The nanobody covers a largely helical patch of a (2Fe-2S) ferredoxin domain-containing protein from Xylophilus, along with a neighboring strand and the C-terminal tail. All structures and outcomes here are model predictions, and experiments might show something different.

Target: MKNESPRELPFRLDAMVLVCKACGKRSSGPKKFKPKHLAQEFKSEGREARMKTRVVLTSCMGLCPKNAAAVAAIGPDGHPAQFAIESLDQVPQALAAAAPGRS

Starting nanobody: QVQLVESGGGLVQAGGSLRLSCAASGSIFSIRAMGWYRQAPGKQRELVAAISSKGSTLYADSVKGRFTISRDNAKNTVYLQMNSLKPGDTAVYYCNLFAVGDGRSVQYWGQGTQVTVSS

Predicted structure:
């Protein structure tokens, strides 16, 4: 049997951001925003920062932070950075951390 | 165009404290965030703490409650107060500035300052 690896596609984004949608349904979830609004804030920050950013609402990632939404962000280096986002004002810091090493 | 100079690192015993400073100079536009990252030998560089242009803070879980990031806008300087230090905090600490200039994102990095926590 021939063991074929799938064809690898290039990662052309500055960041891919996964926002937990399920966090909005938890009683211990975020208090200051809904996950949809967090996703919109990541998109807006990506534009303001001139970053090629893809933002996706996703199902539960198993992190379940108190009074926060779980976010996983993936940059060109391939290592996910994970955050408990408590307010929309934390988006610039989280996005910057997802794409380290640009200069 | 932008230079970041860290200071305040050193050797300290577990339970002790250090304060890191990072002064930014040069032509700086549209700052989105400044922060501190660290890298221990054989490990990936990780975020320690960051502060947005509006003053909002974000911390790594491993330092929350022990470290405090602050800034002095008049001096373009960010500080990291590190209390209750543990051997696991041993790393090179890098200052970072995330900004937008002329239609592109840009990050500036300092040269790093060594923090060593002995048991």

Numbering runs sequentially along each chain. Every substitution is in the binder, and each candidate is built from and compared with the parent, the best design so far.

## Candidate 1

Q: What does A33→S do in CDR1, where alanine rests against target Q93?

A: It is predicted to be beneficial, and this becomes the parent. Serine keeps the same packing. A small polar group may suit the neighboring glutamine, but the contacts do not explain the gain.

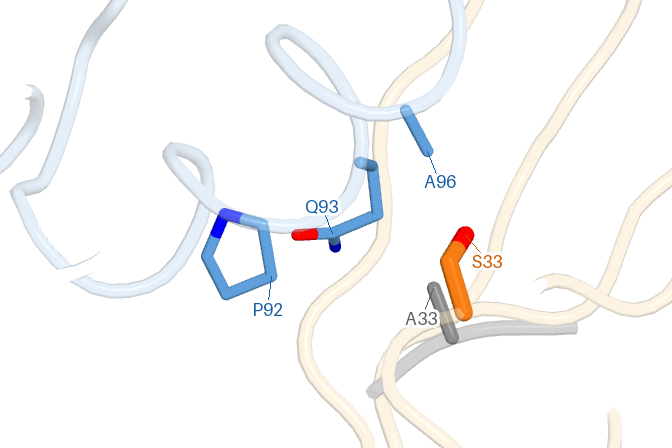
A33→S near target P92, Q93 and A96, with the old side chain gray, the new one orange and target residues blue. In every panel, a dashed line is a polar contact in that particular model; some don't hold up in repeat predictions, and the text doesn't count them.

## Candidate 2

Q: L58 in CDR2 lies against target F83, Q90, Q93 and A94, and F98 in CDR3 against target A49, M51 and A96. What follows from L58→F with F98→L?

A: The pair is predicted to be strongly deleterious, with no reliable binding pose. Both sites stay hydrophobic, so shape probably matters, though either change could be responsible.

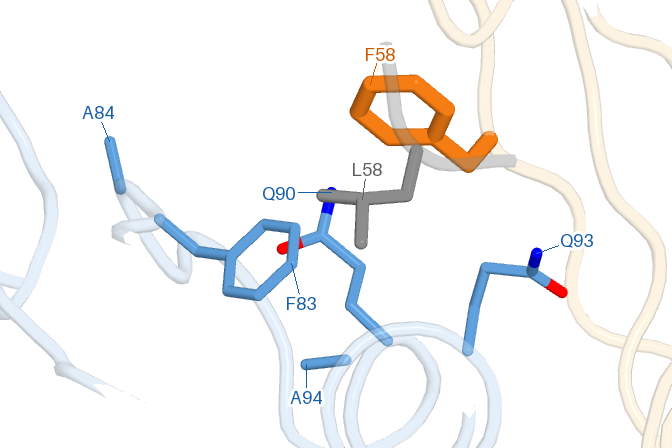
L58→F near target F83, Q90, Q93 and A94.

## Candidate 3

Q: G103 in CDR3 only grazes target R50. How does G103→K fare?

A: It is predicted to be neutral, so the parent stays. Lysine also just brushes R50, suggesting a peripheral position. New hydrogen bonds from binder D102 and Q107 to the target bring no clear advantage.

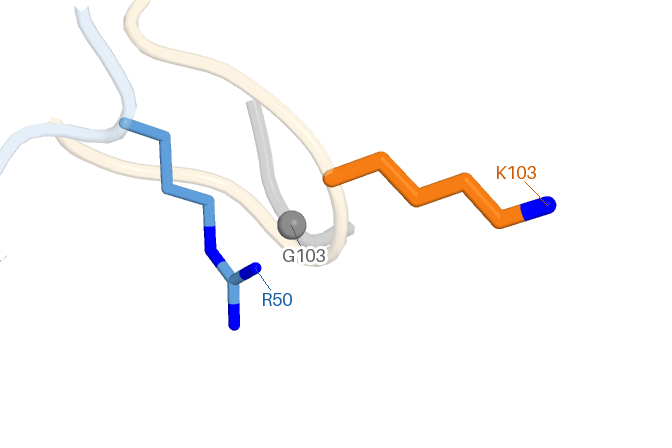
G103→K beside target R50.

## Candidate 4

Q: S30 in CDR1 has no lasting target contact, while F98 meets target A49, M51 and A96. What about S30→R with F98→W?

A: Together they are predicted to be beneficial, and both carry forward. The larger ring also reaches target P92 and L95. R30 makes no stable contact, but binder R32 gains a salt bridge to target E48. Broader hydrophobic packing or extra positive charge near the acidic helix could help; this candidate cannot separate them.

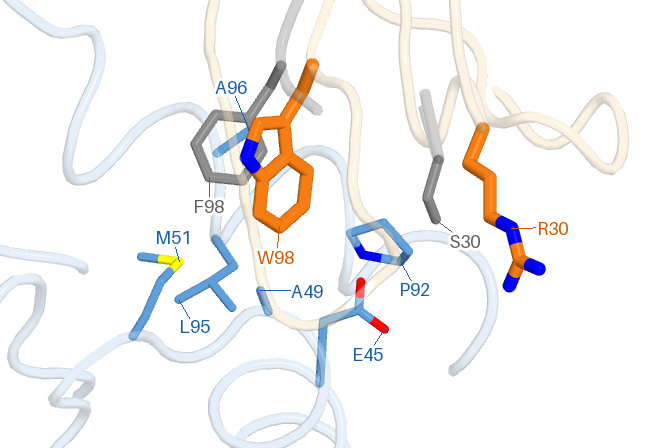
F98→W and S30→R, with target E45, A49, M51, P92, L95 and A96.

## Candidate 5

Q: I51 in CDR2 skims target Q93, and W98 covers target A49, M51, P92, L95 and A96. What happens with I51→L and W98→F?

A: The combination is predicted to be neutral and is not kept. L51 remains marginal, while F98 gives up P92 and L95 and touches target A99. Binder R30 takes over from R32 in pairing with target E48. Tryptophan's extra reach therefore seems dispensable.

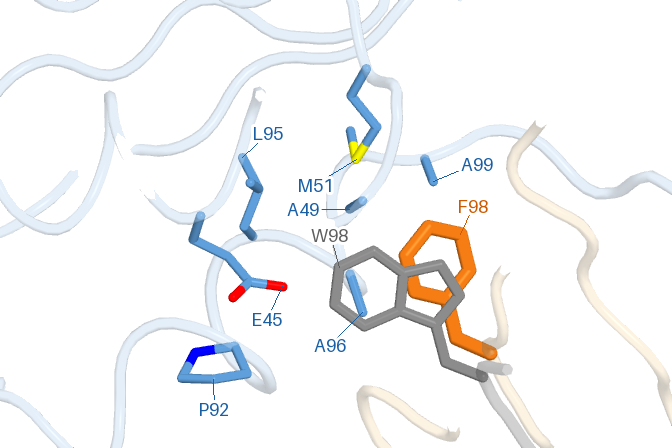
W98→F among target A49, M51, P92, L95, A96 and A99.

## Candidate 6

Q: In CDR2, T57 hydrogen-bonds through its backbone to target Q90, and L58 contacts target F83, Q90, Q93 and A94. R104 in CDR3 grazes target A49 and R50. What do T57→K, L58→I and R104→L do?

A: This set is predicted to be strongly deleterious. K57 keeps the backbone bond and L104 has no stable contact. I58 loses Q90 and A94, and the binder's framework loses its packing on target A97. Isoleucine's branching near the backbone may fit poorly, though it is not tested alone.

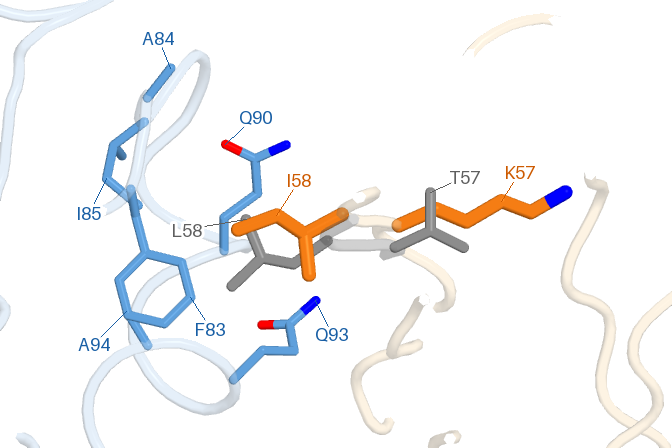
L58→I and T57→K near target F83, Q90, Q93 and A94.

## Candidate 7

Q: G103 still only brushes target R50. What does G103→K do in the current parent?

A: Again it is predicted to be neutral, and the parent stands. Lysine hardly engages R50, while binder W98 gains contact with target A99 and binder W109 loses target P100.

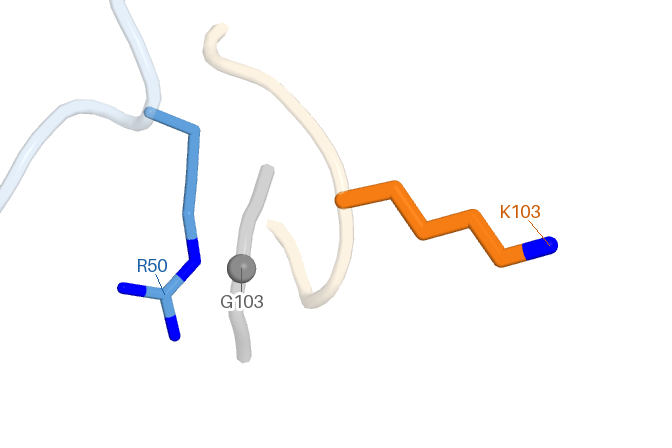
G103→K beside target R50, with the old binder laid onto the new pose.

## Candidate 8

Q: A50 in CDR2 sits against target Q93. In CDR3, R104 skims target A49 and R50, and S105 touches A49 and hydrogen-bonds to its backbone. How do A50→L, R104→Y and S105→L fare?

A: They are predicted to be severely deleterious, and no dependable pose emerges. Enlarging two small contact residues may crowd the interface, and leucine cannot make serine's side-chain hydrogen bond. No single cause is isolated.

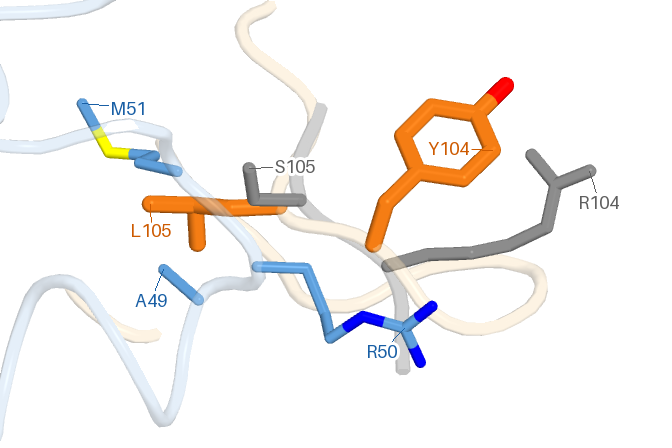
S105→L and R104→Y near target A49, R50 and M51, with the variant laid onto the parent's pose.

## Candidate 9

Q: In CDR2, I51 grazes target Q93, and S52 grazes target D89 and Q93. W98 spans target A49, M51, P92, L95 and A96. What comes of I51→L, S52→N and W98→F?

A: The trio is predicted to be beneficial and becomes the parent. N52 hydrogen-bonds to the backbone of target D89 and packs against P92 and Q93, while L51 and F98 behave as in candidate 5. That neutral candidate differs only at position 52, which points to asparagine. Its longer amide side chain probably bridges a gap that serine leaves open.

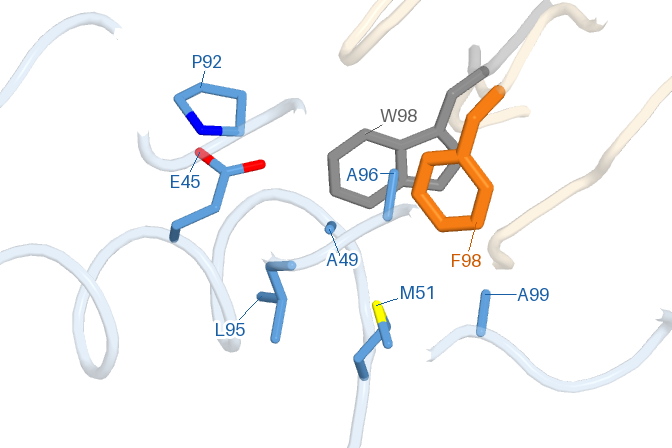
W98→F with target E45, A49, M51, P92, L95, A96 and A99.

## Candidate 10

Q: A50 packs against target Q93 and bonds to it through the backbone, while V100 in CDR3 rests on target A49 and R50. What about A50→M with V100→A?

A: The pair is predicted to be strongly deleterious. M50 still touches Q93 but loses the hydrogen bond, A100 has no lasting contact, and binder F98 loses A49. A new salt bridge from binder R104 to target D14 does not compensate. Crowding at 50, lost packing at 100, or both may be responsible.

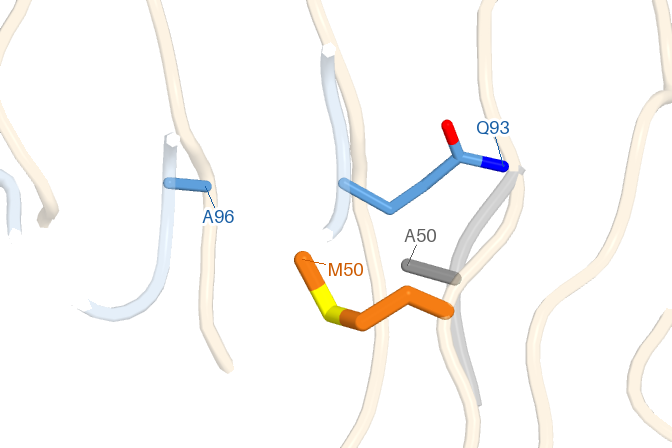
A50→M near target Q93 and A96.

## Candidate 11

Q: N52 bonds to target D89 and touches P92 and Q93. Nearby, S56 rests on D89, and the S56 and T57 backbones bond to target Q93 and Q90, respectively. What do N52→Y, S56→V and T57→K do?

A: They are predicted to be severely deleterious, leaving no trustworthy pose. Bulkier side chains may disrupt this close-fitting polar loop, although their separate effects are unknown.

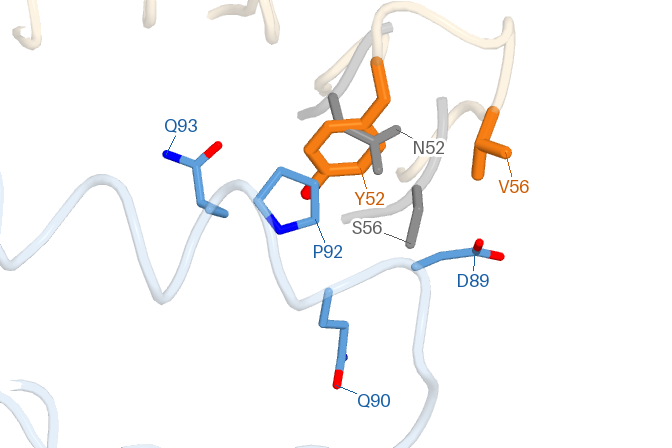
N52→Y and S56→V near target D89, Q90, P92 and Q93.

## Candidate 12

Q: L58 contacts target F83, Q90, Q93 and A94; F98 meets target A49, M51, A96 and A99; and V100 touches target A49 and R50. How do L58→Y, F98→M and V100→I fare?

A: The set is predicted to be strongly deleterious, and the binder finds no reliable placement. As in candidate 2, position 58 gains a ring while 98 loses one, so either could spoil the fit, as could I100.

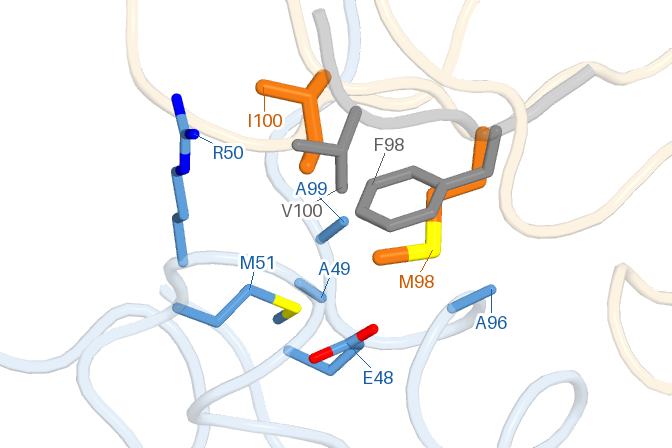
F98→M and V100→I near target A49, R50, M51, A96 and A99.

## Candidate 13

Q: L51 skims target Q93, and S56 rests on target D89 while its backbone bonds to Q93. What follows from L51→Y with S56→D?

A: Together they are predicted to be strongly deleterious. D56 puts a negative charge beside D89 and loses the bond to Q93. The pose shifts, and the binder's framework loses its packing on target H79 and F83. Repulsion is a plausible cause, though Y51, still hardly touching the target, could distort the loop.

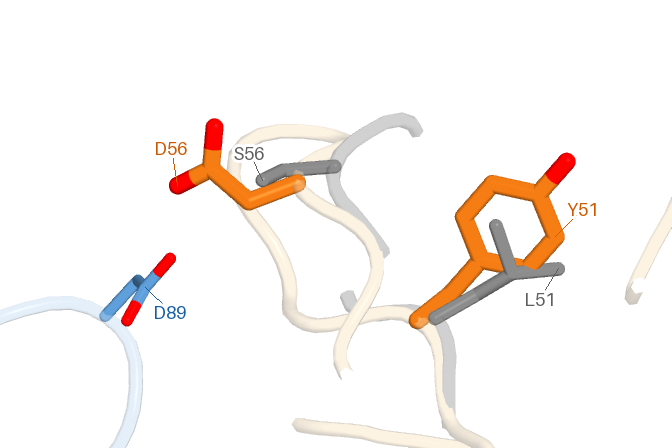
S56→D and L51→Y with target D89, the old binder laid onto the new pose.

## Candidate 14

Q: S105 now only brushes target A49 and R50. What does S105→F do?

A: It is predicted to be deleterious. The ring packs against target D14, M51, A99 and P100, and its backbone bonds to that of A49, but binder A50 loses its bond to target Q93. Fitting the ring may unsettle the interface elsewhere; the added contacts alone do not explain the result.

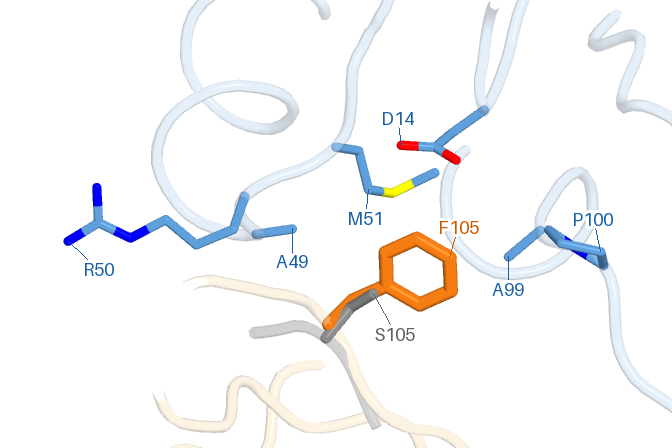
S105→F among target D14, A49, M51, A99 and P100.

## Candidate 15

Q: R32 in CDR1 forms a salt bridge with target E45 and touches A49. L58 lies on target F83, Q90, Q93 and A94, and V100 on target A49 and R50. What about R32→E, L58→R and V100→D?

A: These are predicted to be severely deleterious, with no credible pose. Glutamate would likely repel E45, and the other changes put charges at hydrophobic packing sites. Any could contribute.

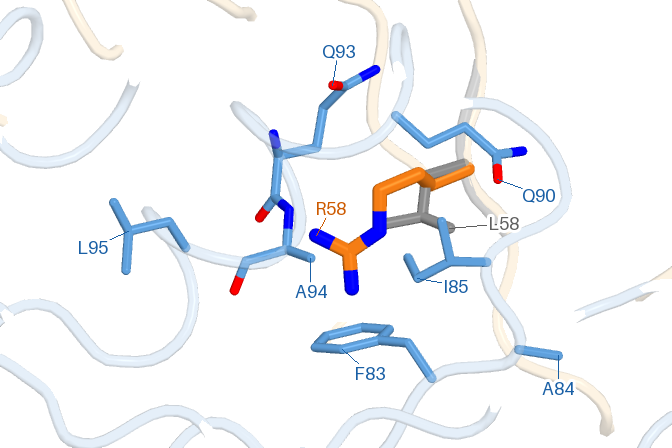
L58→R near target F83, Q90, Q93 and A94, with the variant laid onto the parent's pose.

## Candidate 16

Q: L51 grazes target Q93, L58 contacts target F83, Q90, Q93 and A94, and F98 meets target A49, M51, A96 and A99. How do L51→P, L58→I and F98→D fare?

A: The combination is predicted to be strongly deleterious and yields no dependable pose. Proline may distort CDR2, isoleucine may pack less well, and aspartate would bring charge to a nonpolar patch. Their shares cannot be separated.

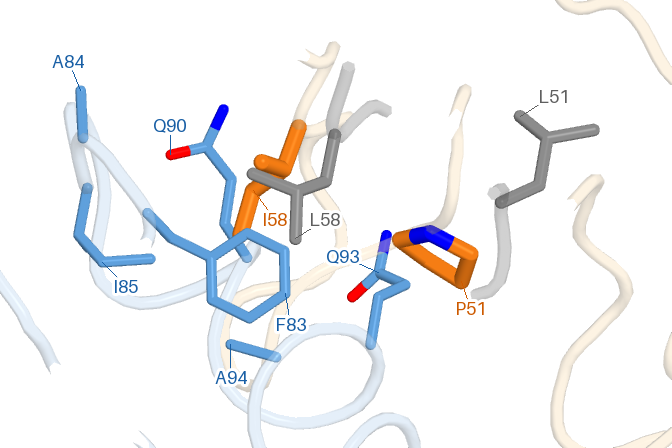
L58→I and L51→P near target F83, Q90, Q93 and A94, with the variant laid onto the parent's pose.

## What the target wants

Candidate 9 is the best design overall, predicted to be far better than the start and to have a confidently modelled interface. It carries S30→R, A33→S, I51→L and S52→N.

Final nanobody: QVQLVESGGGLVQAGGSLRLSCAASGSIFRIRSMGWYRQAPGKQRELVAALNSKGSTLYADSVKGRFTISRDNAKNTVYLQMNSLKPGDTAVYYCNLFAVGDGRSVQYWGQGTQVTVSS

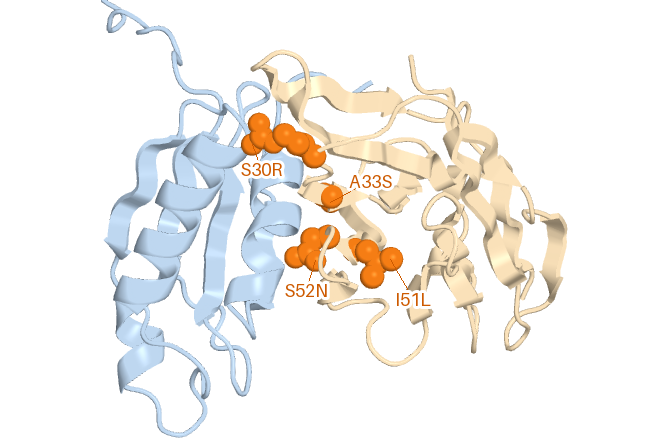
The final complex, with the target pale blue, the binder pale orange and side chains that differ from the start as orange spheres.

The predictions favor compact residues around target D89, Q90 and Q93: binder S33, A50 and S56, with N52 reaching the D89 backbone. Serine at 33 and asparagine at 52 have the clearest individual support.

They also favor two hydrophobic anchors. One is binder L58 against target F83 and A94, supported by framework L47. The other is an aromatic ring at binder 98, phenylalanine or tryptophan, over target A49, M51 and A96, with binder V100 alongside. Every candidate replacing L58 or removing that ring fares much worse, though always with other substitutions present. At the edges, binder R30, R32 and K64 complement target E48, E45 and E86, while binder position 103 tolerates lysine without gain.

The predictions argue against phenylalanine at binder 105 and, less directly, against bulk at 50, charge at the anchors, and acidic residues facing target D89 or E45.